Scientist: The target is eukaryotic translation initiation factor 5A from Moronidae: MADLDFQTGDSGASTTFPMQCSALRKNGHVLLKGRPCKIVEMTTSKTGKHGHAKVHLTGLDIFTQKKYEDICPSTHNMDVPNVTRKEYEVIGLTDGYLSLMDDNGGTREDLKVPDGDMGKEIETKYKNGDNFMVSVTKALNEEQVTGIKSSS

The starting design is an 89-residue minibinder: SIYEGRKGGFRVYVLEISYDDDIEENEDGYMIELKVLVEYKGKERELKVVLFVNKELKVENYYVLEDNRLVNPKIAEIIVEIVEKELLQ

In silico complex, binder last:
Amino acid sequence: MADLDFQTGDSGASTTFPMQCSALRKNGHVLLKGRPCKIVEMTTSKTGKHGHAKVHLTGLDIFTQKKYEDICPSTHNMDVPNVTRKEYEVIGLTDGYLSLMDDNGGTREDLKVPDGDMGKEIETKYKNGDNFMVSVTKALNEEQVTGIKSSS
Amino acid sequence: SIYEGRKGGFRVYVLEISYDDDIEENEDGYMIELKVLVEYKGKERELKVVLFVNKELKVENYYVLEDNRLVNPKIAEIIVEIVEKELLQ
């Protein structure tokens, strides 16, 4: 017999899953205005005399740090992005692209050095010959270097 | 160690619990991401378990995924109760 009772039905989008707005929590994630956001503020209020609850959400885009807000009824579903992080050893930097190696020895060269202070720090560490790792975040169809880690 | 859970006609075994990412903290509590290996009806399954834990180390909410799809809530509850006991007690 197939194990059809282990999972709920498909959401229709492989990069998100649904949750009721009332089930969201700070530090969790949600799509706001189509962007993958980390929830940094939540408040619940009642509207009208019958106490229908609404949740006011504030999130920061996990890639751009732009602030987004939304208000949703507590019982309505919101889309939650599956956010993954993976650490890679930096083994090269050529023409603004990083060469990265995972813990299985696999390599990739498709990610750019991030803009701004983090990118400058990565370039400096690489030029100095430091051994270091970067954290790569993936959400929806977007993947970027989002952090620097000390040597492992 | 193997931990059995049963509720509502479901039986599941938790075989392994490991951290999948760093623990995130804020003023209200923690978010903990785990890789959890389970056995259900004789098949091993690898799950992502995300816990939202308050400062008193009680799970306030969670979700459980297999390949980005939500696990049946009744089965997820069993798994999370085992994980909470083994990890936070």

How does it sit?

Colleague: Every structure and binding outcome here is predicted, not measured. The binder's Tyr40, Arg45, Leu47, Val71 and Ile75 gather around Phe6 in the target's N-terminal loop, while its Tyr63, Leu65 and Leu70 cover target Phe17. Binder Phe52 lies against target Arg25 and Gly28, and an acidic binder loop pairs with target Lys26, Lys38 and Arg85.

Scientist: What do F52Q and L65V do together in the first round?

Colleague: The pair ranks worse than the start. Glutamine replaces the strand's aromatic ring against target Arg25 and Gly28, and valine shortens the reach toward target Phe17. Either could weaken packing, but the variant has no reliable pose, and their effects cannot be separated.

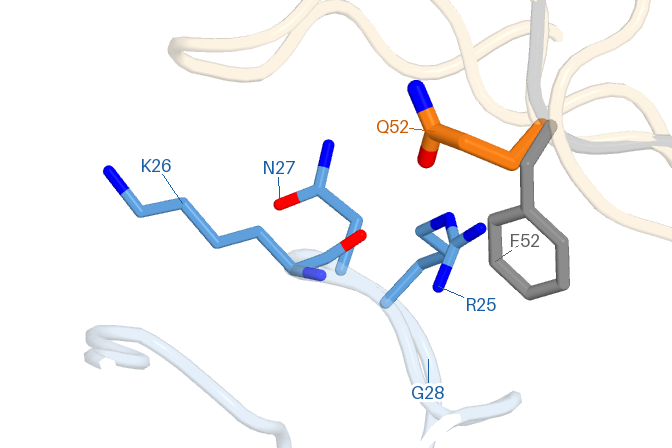
F52Q is overlaid on the earlier pose near target Arg25 and Gly28, with the old side chain gray, the new orange and target residues blue. Dashes in these pictures mark polar contacts in a single prediction; the text goes by what most predictions agree on, which may be fewer bonds.

Scientist: What about L70P?

Colleague: Predicted affinity decreases. In its binder loop, Leu70 touches target Phe17 and hydrogen-bonds through its backbone to target Thr8. Proline has less reach and no amide hydrogen, so both interactions may suffer, though the new arrangement is uncertain.

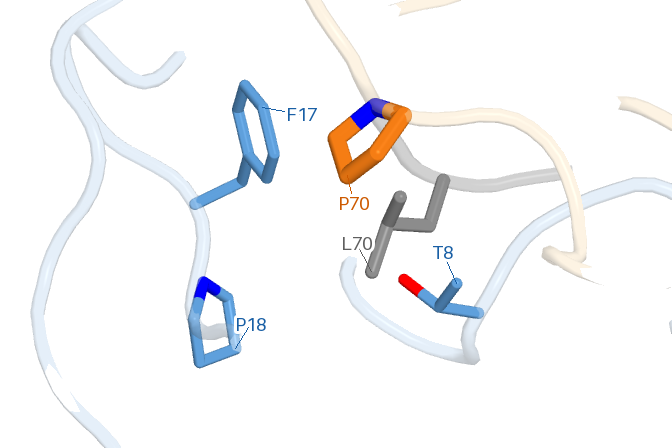
L70P is shown with target Thr8, Phe17 and Pro18.

Scientist: And L70V, at the same position?

Colleague: This also ranks worse than the start, and cannot be placed confidently. Valine keeps the amide hydrogen, so the shared problem may be losing leucine's fit against target Phe17.

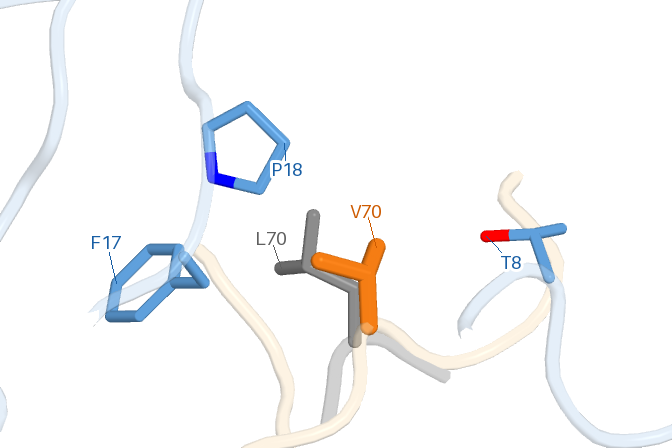
L70V is shown with target Thr8, Phe17 and Pro18.

Scientist: How does R69L fare next door?

Colleague: Predicted affinity increases, making this the incumbent, the design that further substitutions build on. Arg69 hydrogen-bonds to target Gln7 and rests against Gln7 and Asp10. Leucine gives up the bond, keeps both packing partners and adds target Gly9, perhaps fitting this stretch of loop more closely.

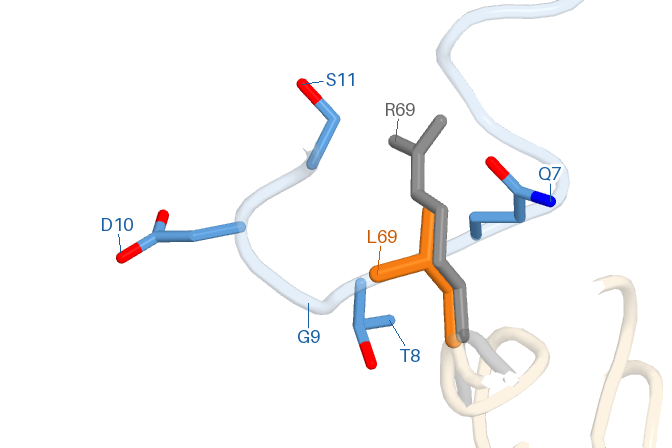
R69L appears beside target Gln7, Gly9 and Asp10.

Scientist: What does K41R do?

Colleague: The ranking is essentially unchanged, so lysine stays. From its binder loop, Lys41 touches target Asp3 and forms a salt bridge with Asp5, whereas arginine makes no lasting contact. That bridge may therefore contribute little.

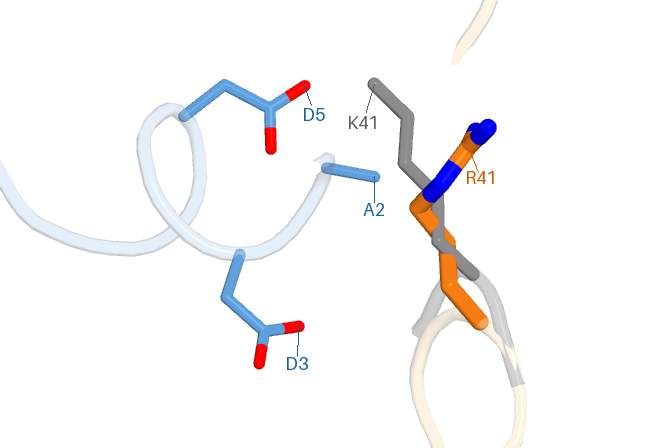
K41R appears near target Asp3 and Asp5.

Scientist: What happens with L65F?

Colleague: Predicted affinity decreases sharply. In the incumbent, this strand leucine fits against target Phe17 and Asn82. A rigid, larger ring may crowd them, although there is no dependable pose to confirm it.

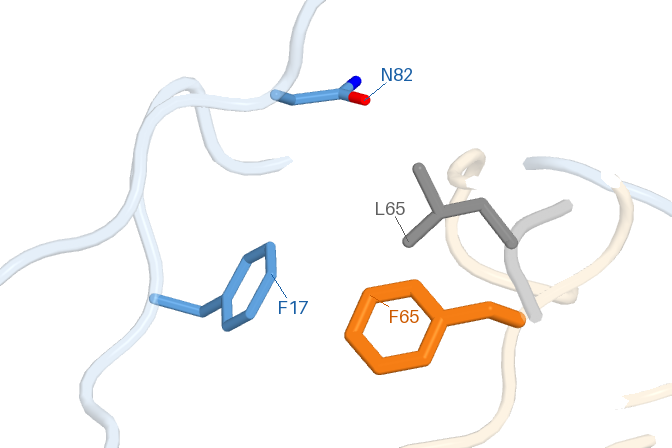
L65F is drawn with target Phe17 and Asn82.

Scientist: And D28Y?

Colleague: It ranks far worse. Asp28, in the binder's acidic loop, forms a salt bridge with target Lys26. The variant's placement is unresolved, but exchanging a compact negative group for a bulky neutral ring plausibly costs that attraction.

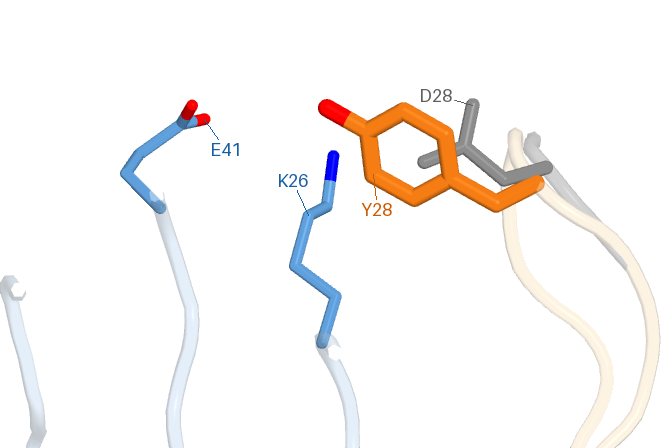
D28Y is overlaid on the earlier pose near target Lys26 and Glu41.

Scientist: Suppose D28T comes with V71Y?

Colleague: Predicted affinity again decreases greatly, with no trustworthy pose. Threonine also lacks the charge to pair with target Lys26, while tyrosine enlarges a binder loop residue that touches target Phe6. Lost attraction, crowding or both could be responsible.

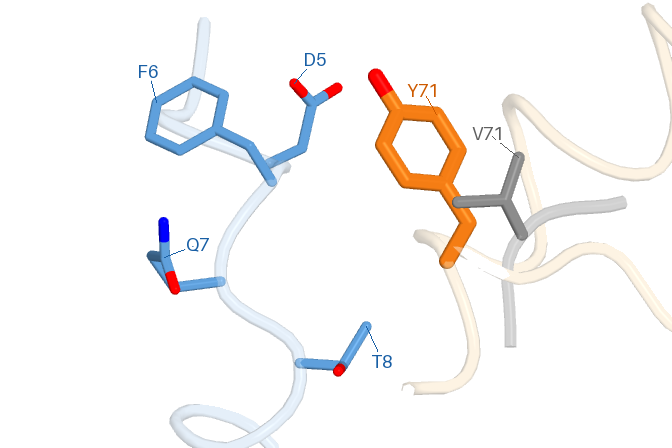
V71Y is shown beside target Asp5 through Thr8.

Scientist: What about F52T alone?

Colleague: That ranks far worse than the incumbent. Its contacts are uncertain, but threonine, like glutamine, cannot offer the broad, flat face that Phe52 lays against target Arg25 and Gly28. The ring seems important here.

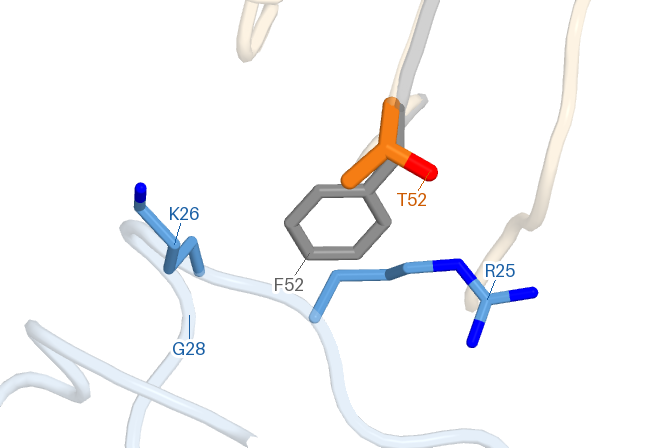
F52T is overlaid on the earlier pose near target Arg25, Lys26 and Gly28.

Scientist: How does the round with N61A go?

Colleague: It ranks better and joins R69L in the incumbent. On a binder strand, Asn61 hydrogen-bonds to the backbone of target Ala23. Alanine instead nestles against target Arg25, and neighbouring binder Glu60 gains a backbone hydrogen bond to that arginine. A small side chain may let the strand settle more comfortably.

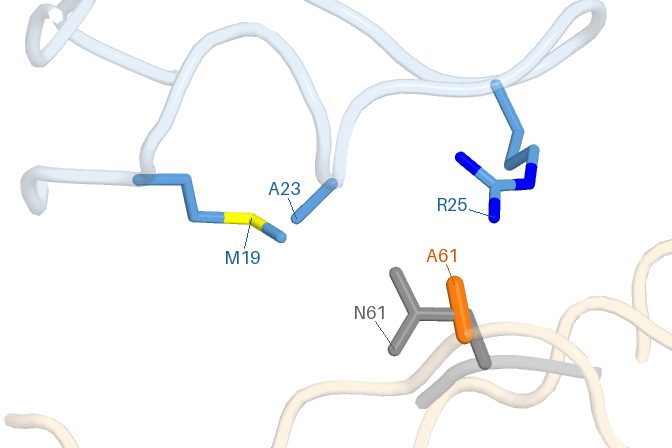
N61A appears with target Met19, Ala23 and Arg25.

Scientist: What does N26L do?

Colleague: Predicted affinity decreases steeply. Binder Asn26, in the acidic loop, lies against target Asn27. Leucine is similar in size but nonpolar, which may suit these polar surroundings poorly. Its own contacts cannot be assigned reliably.

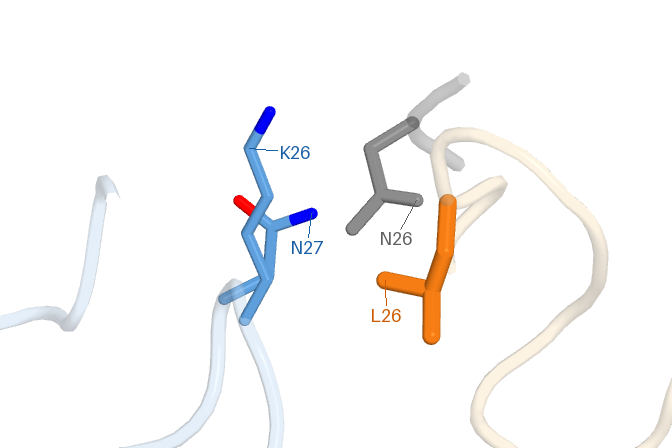
N26L appears with target Lys26 and Asn27.

Scientist: And Y63P?

Colleague: The design ranks far worse and lacks a convincing pose. Binder Tyr63 covers target Phe17 and Met19. Proline removes that aromatic surface and tends to disrupt strands like this one, so both packing and fold may suffer.

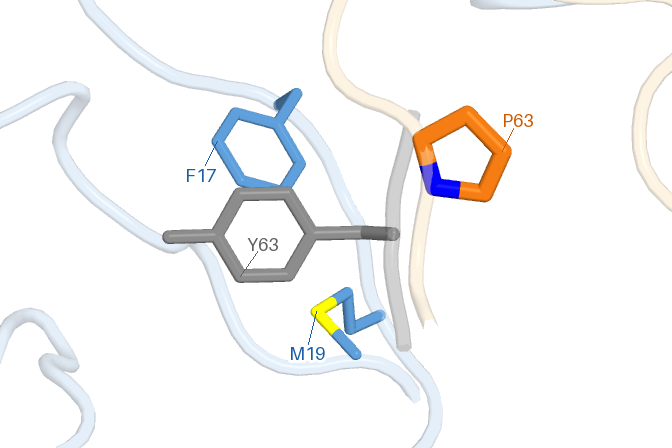
Y63P is overlaid on the earlier pose near target Phe17 and Met19.

Scientist: What comes of making N68G and V83L together in the binder?

Colleague: Predicted affinity increases substantially, and both are carried forward. Loop residue Asn68 hydrogen-bonds to target Asn82 and the backbone of Ser14. Glycine makes just a backbone bond to Asn82, and binder Lys48 loses its bond to that residue. Position 83, in the binder's helix, has no persistent target contact before or after. The contacts do not explain the gain. Glycine might ease a tight turn, or leucine might stabilize the helix, but neither substitution is tested alone.

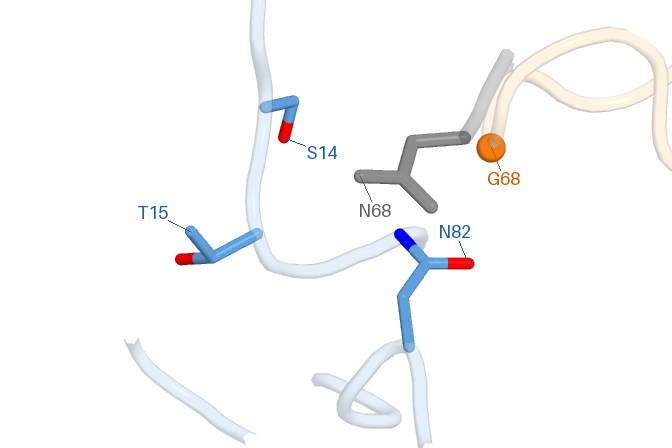
N68G is drawn with target Ser14, Thr15 and Asn82.

Scientist: What about I23P?

Colleague: It ranks far worse than the new incumbent. Neither residue at this loop position steadily touches the target, yet nearby contacts vanish: binder Glu24 and Glu27 lose their salt bridges to target Lys38 and Lys26, and binder Asn26 leaves target Asn27. Proline probably reshapes the loop. New bridges from binder Asp20 and Lys41 to target Lys38 and Asp3, respectively, apparently do not compensate.

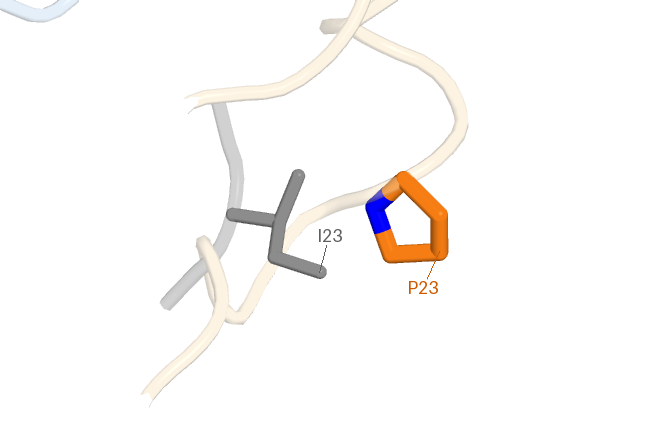
I23P is shown with the old binder overlaid on the new pose and no target residue close enough to draw.

Scientist: What if L69R restores the arginine?

Colleague: Predicted affinity holds about level, so leucine stays. In this incumbent, Leu69 touches only target Gln7, while arginine hydrogen-bonds to Gln7 and packs against it and Ser11. Leucine's earlier advantage may depend on its surroundings, which now include binder Gly68.

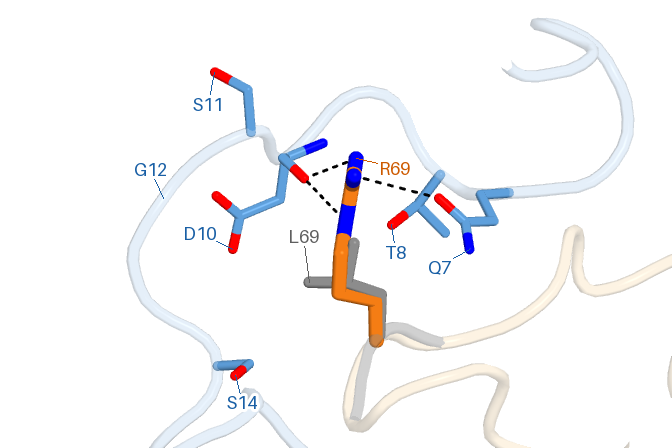
L69R is drawn with target Gln7, Asp10 and Ser11.

Scientist: And A61W?

Colleague: There is a large decrease in predicted affinity. Alanine touches only target Arg25, whereas tryptophan also reaches Asn27 and Gly28 and hydrogen-bonds to the backbone of Lys26. However, binder Phe52 loses target Arg25, binder Asn26 loses target Asn27, and binder Glu27 loses target Lys26. Binder Glu24 gains a bridge to target Arg85, but binder Asp22 approaches the like-charged target Glu87. The bulky ring seems to gain its contacts by displacing its neighbours.

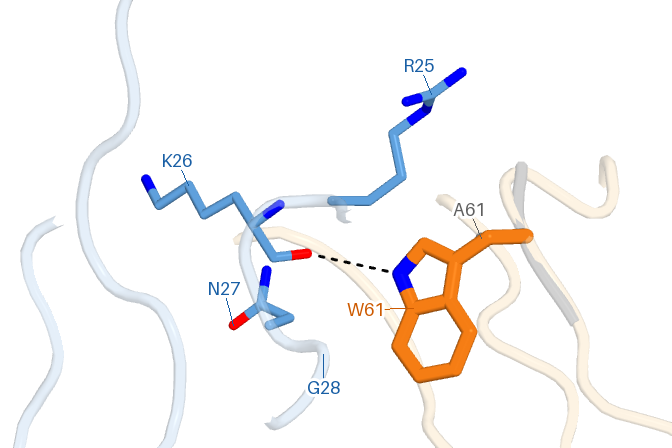
A61W is shown near target Arg25 through Gly28, with the old binder overlaid on the new pose.

Scientist: Which design is best overall?

Colleague: The one carrying N61A, N68G, R69L and V83L, which ranks far better than the start and has a confidently predicted interface: SIYEGRKGGFRVYVLEISYDDDIEENEDGYMIELKVLVEYKGKERELKVVLFVNKELKVEAYYVLEDGLLVNPKIAEIIVEILEKELLQ

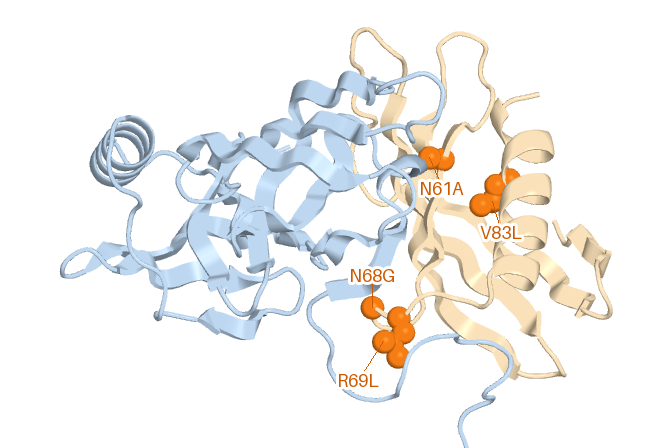
The whole complex shows the target in pale blue and the binder in pale orange, with orange spheres marking N61A, N68G, R69L and V83L.

Scientist: So what does this target want from a binder?

Colleague: The predictions favor closely fitted hydrophobic side chains: binder Tyr63, Leu65 and Leu70 on target Phe17, with the cluster including binder Val71 retained around target Phe6. Beside target Arg25, they favor an aromatic ring at binder position 52 and a small residue at 61. Target Lys26 and Asn27 appear to suit an acidic, polar binder loop that keeps Asn26 and Asp28. Binder Gly68 and Leu83 are favored as a pair, and alongside them position 69 accepts leucine or arginine.

The predictions argue against proline at binder positions 23, 63 and 70, large rings at 61 and 65, shortening Leu70, and removing the charge at 28. They favor preserving the fit of neighbouring residues over simply adding contacts.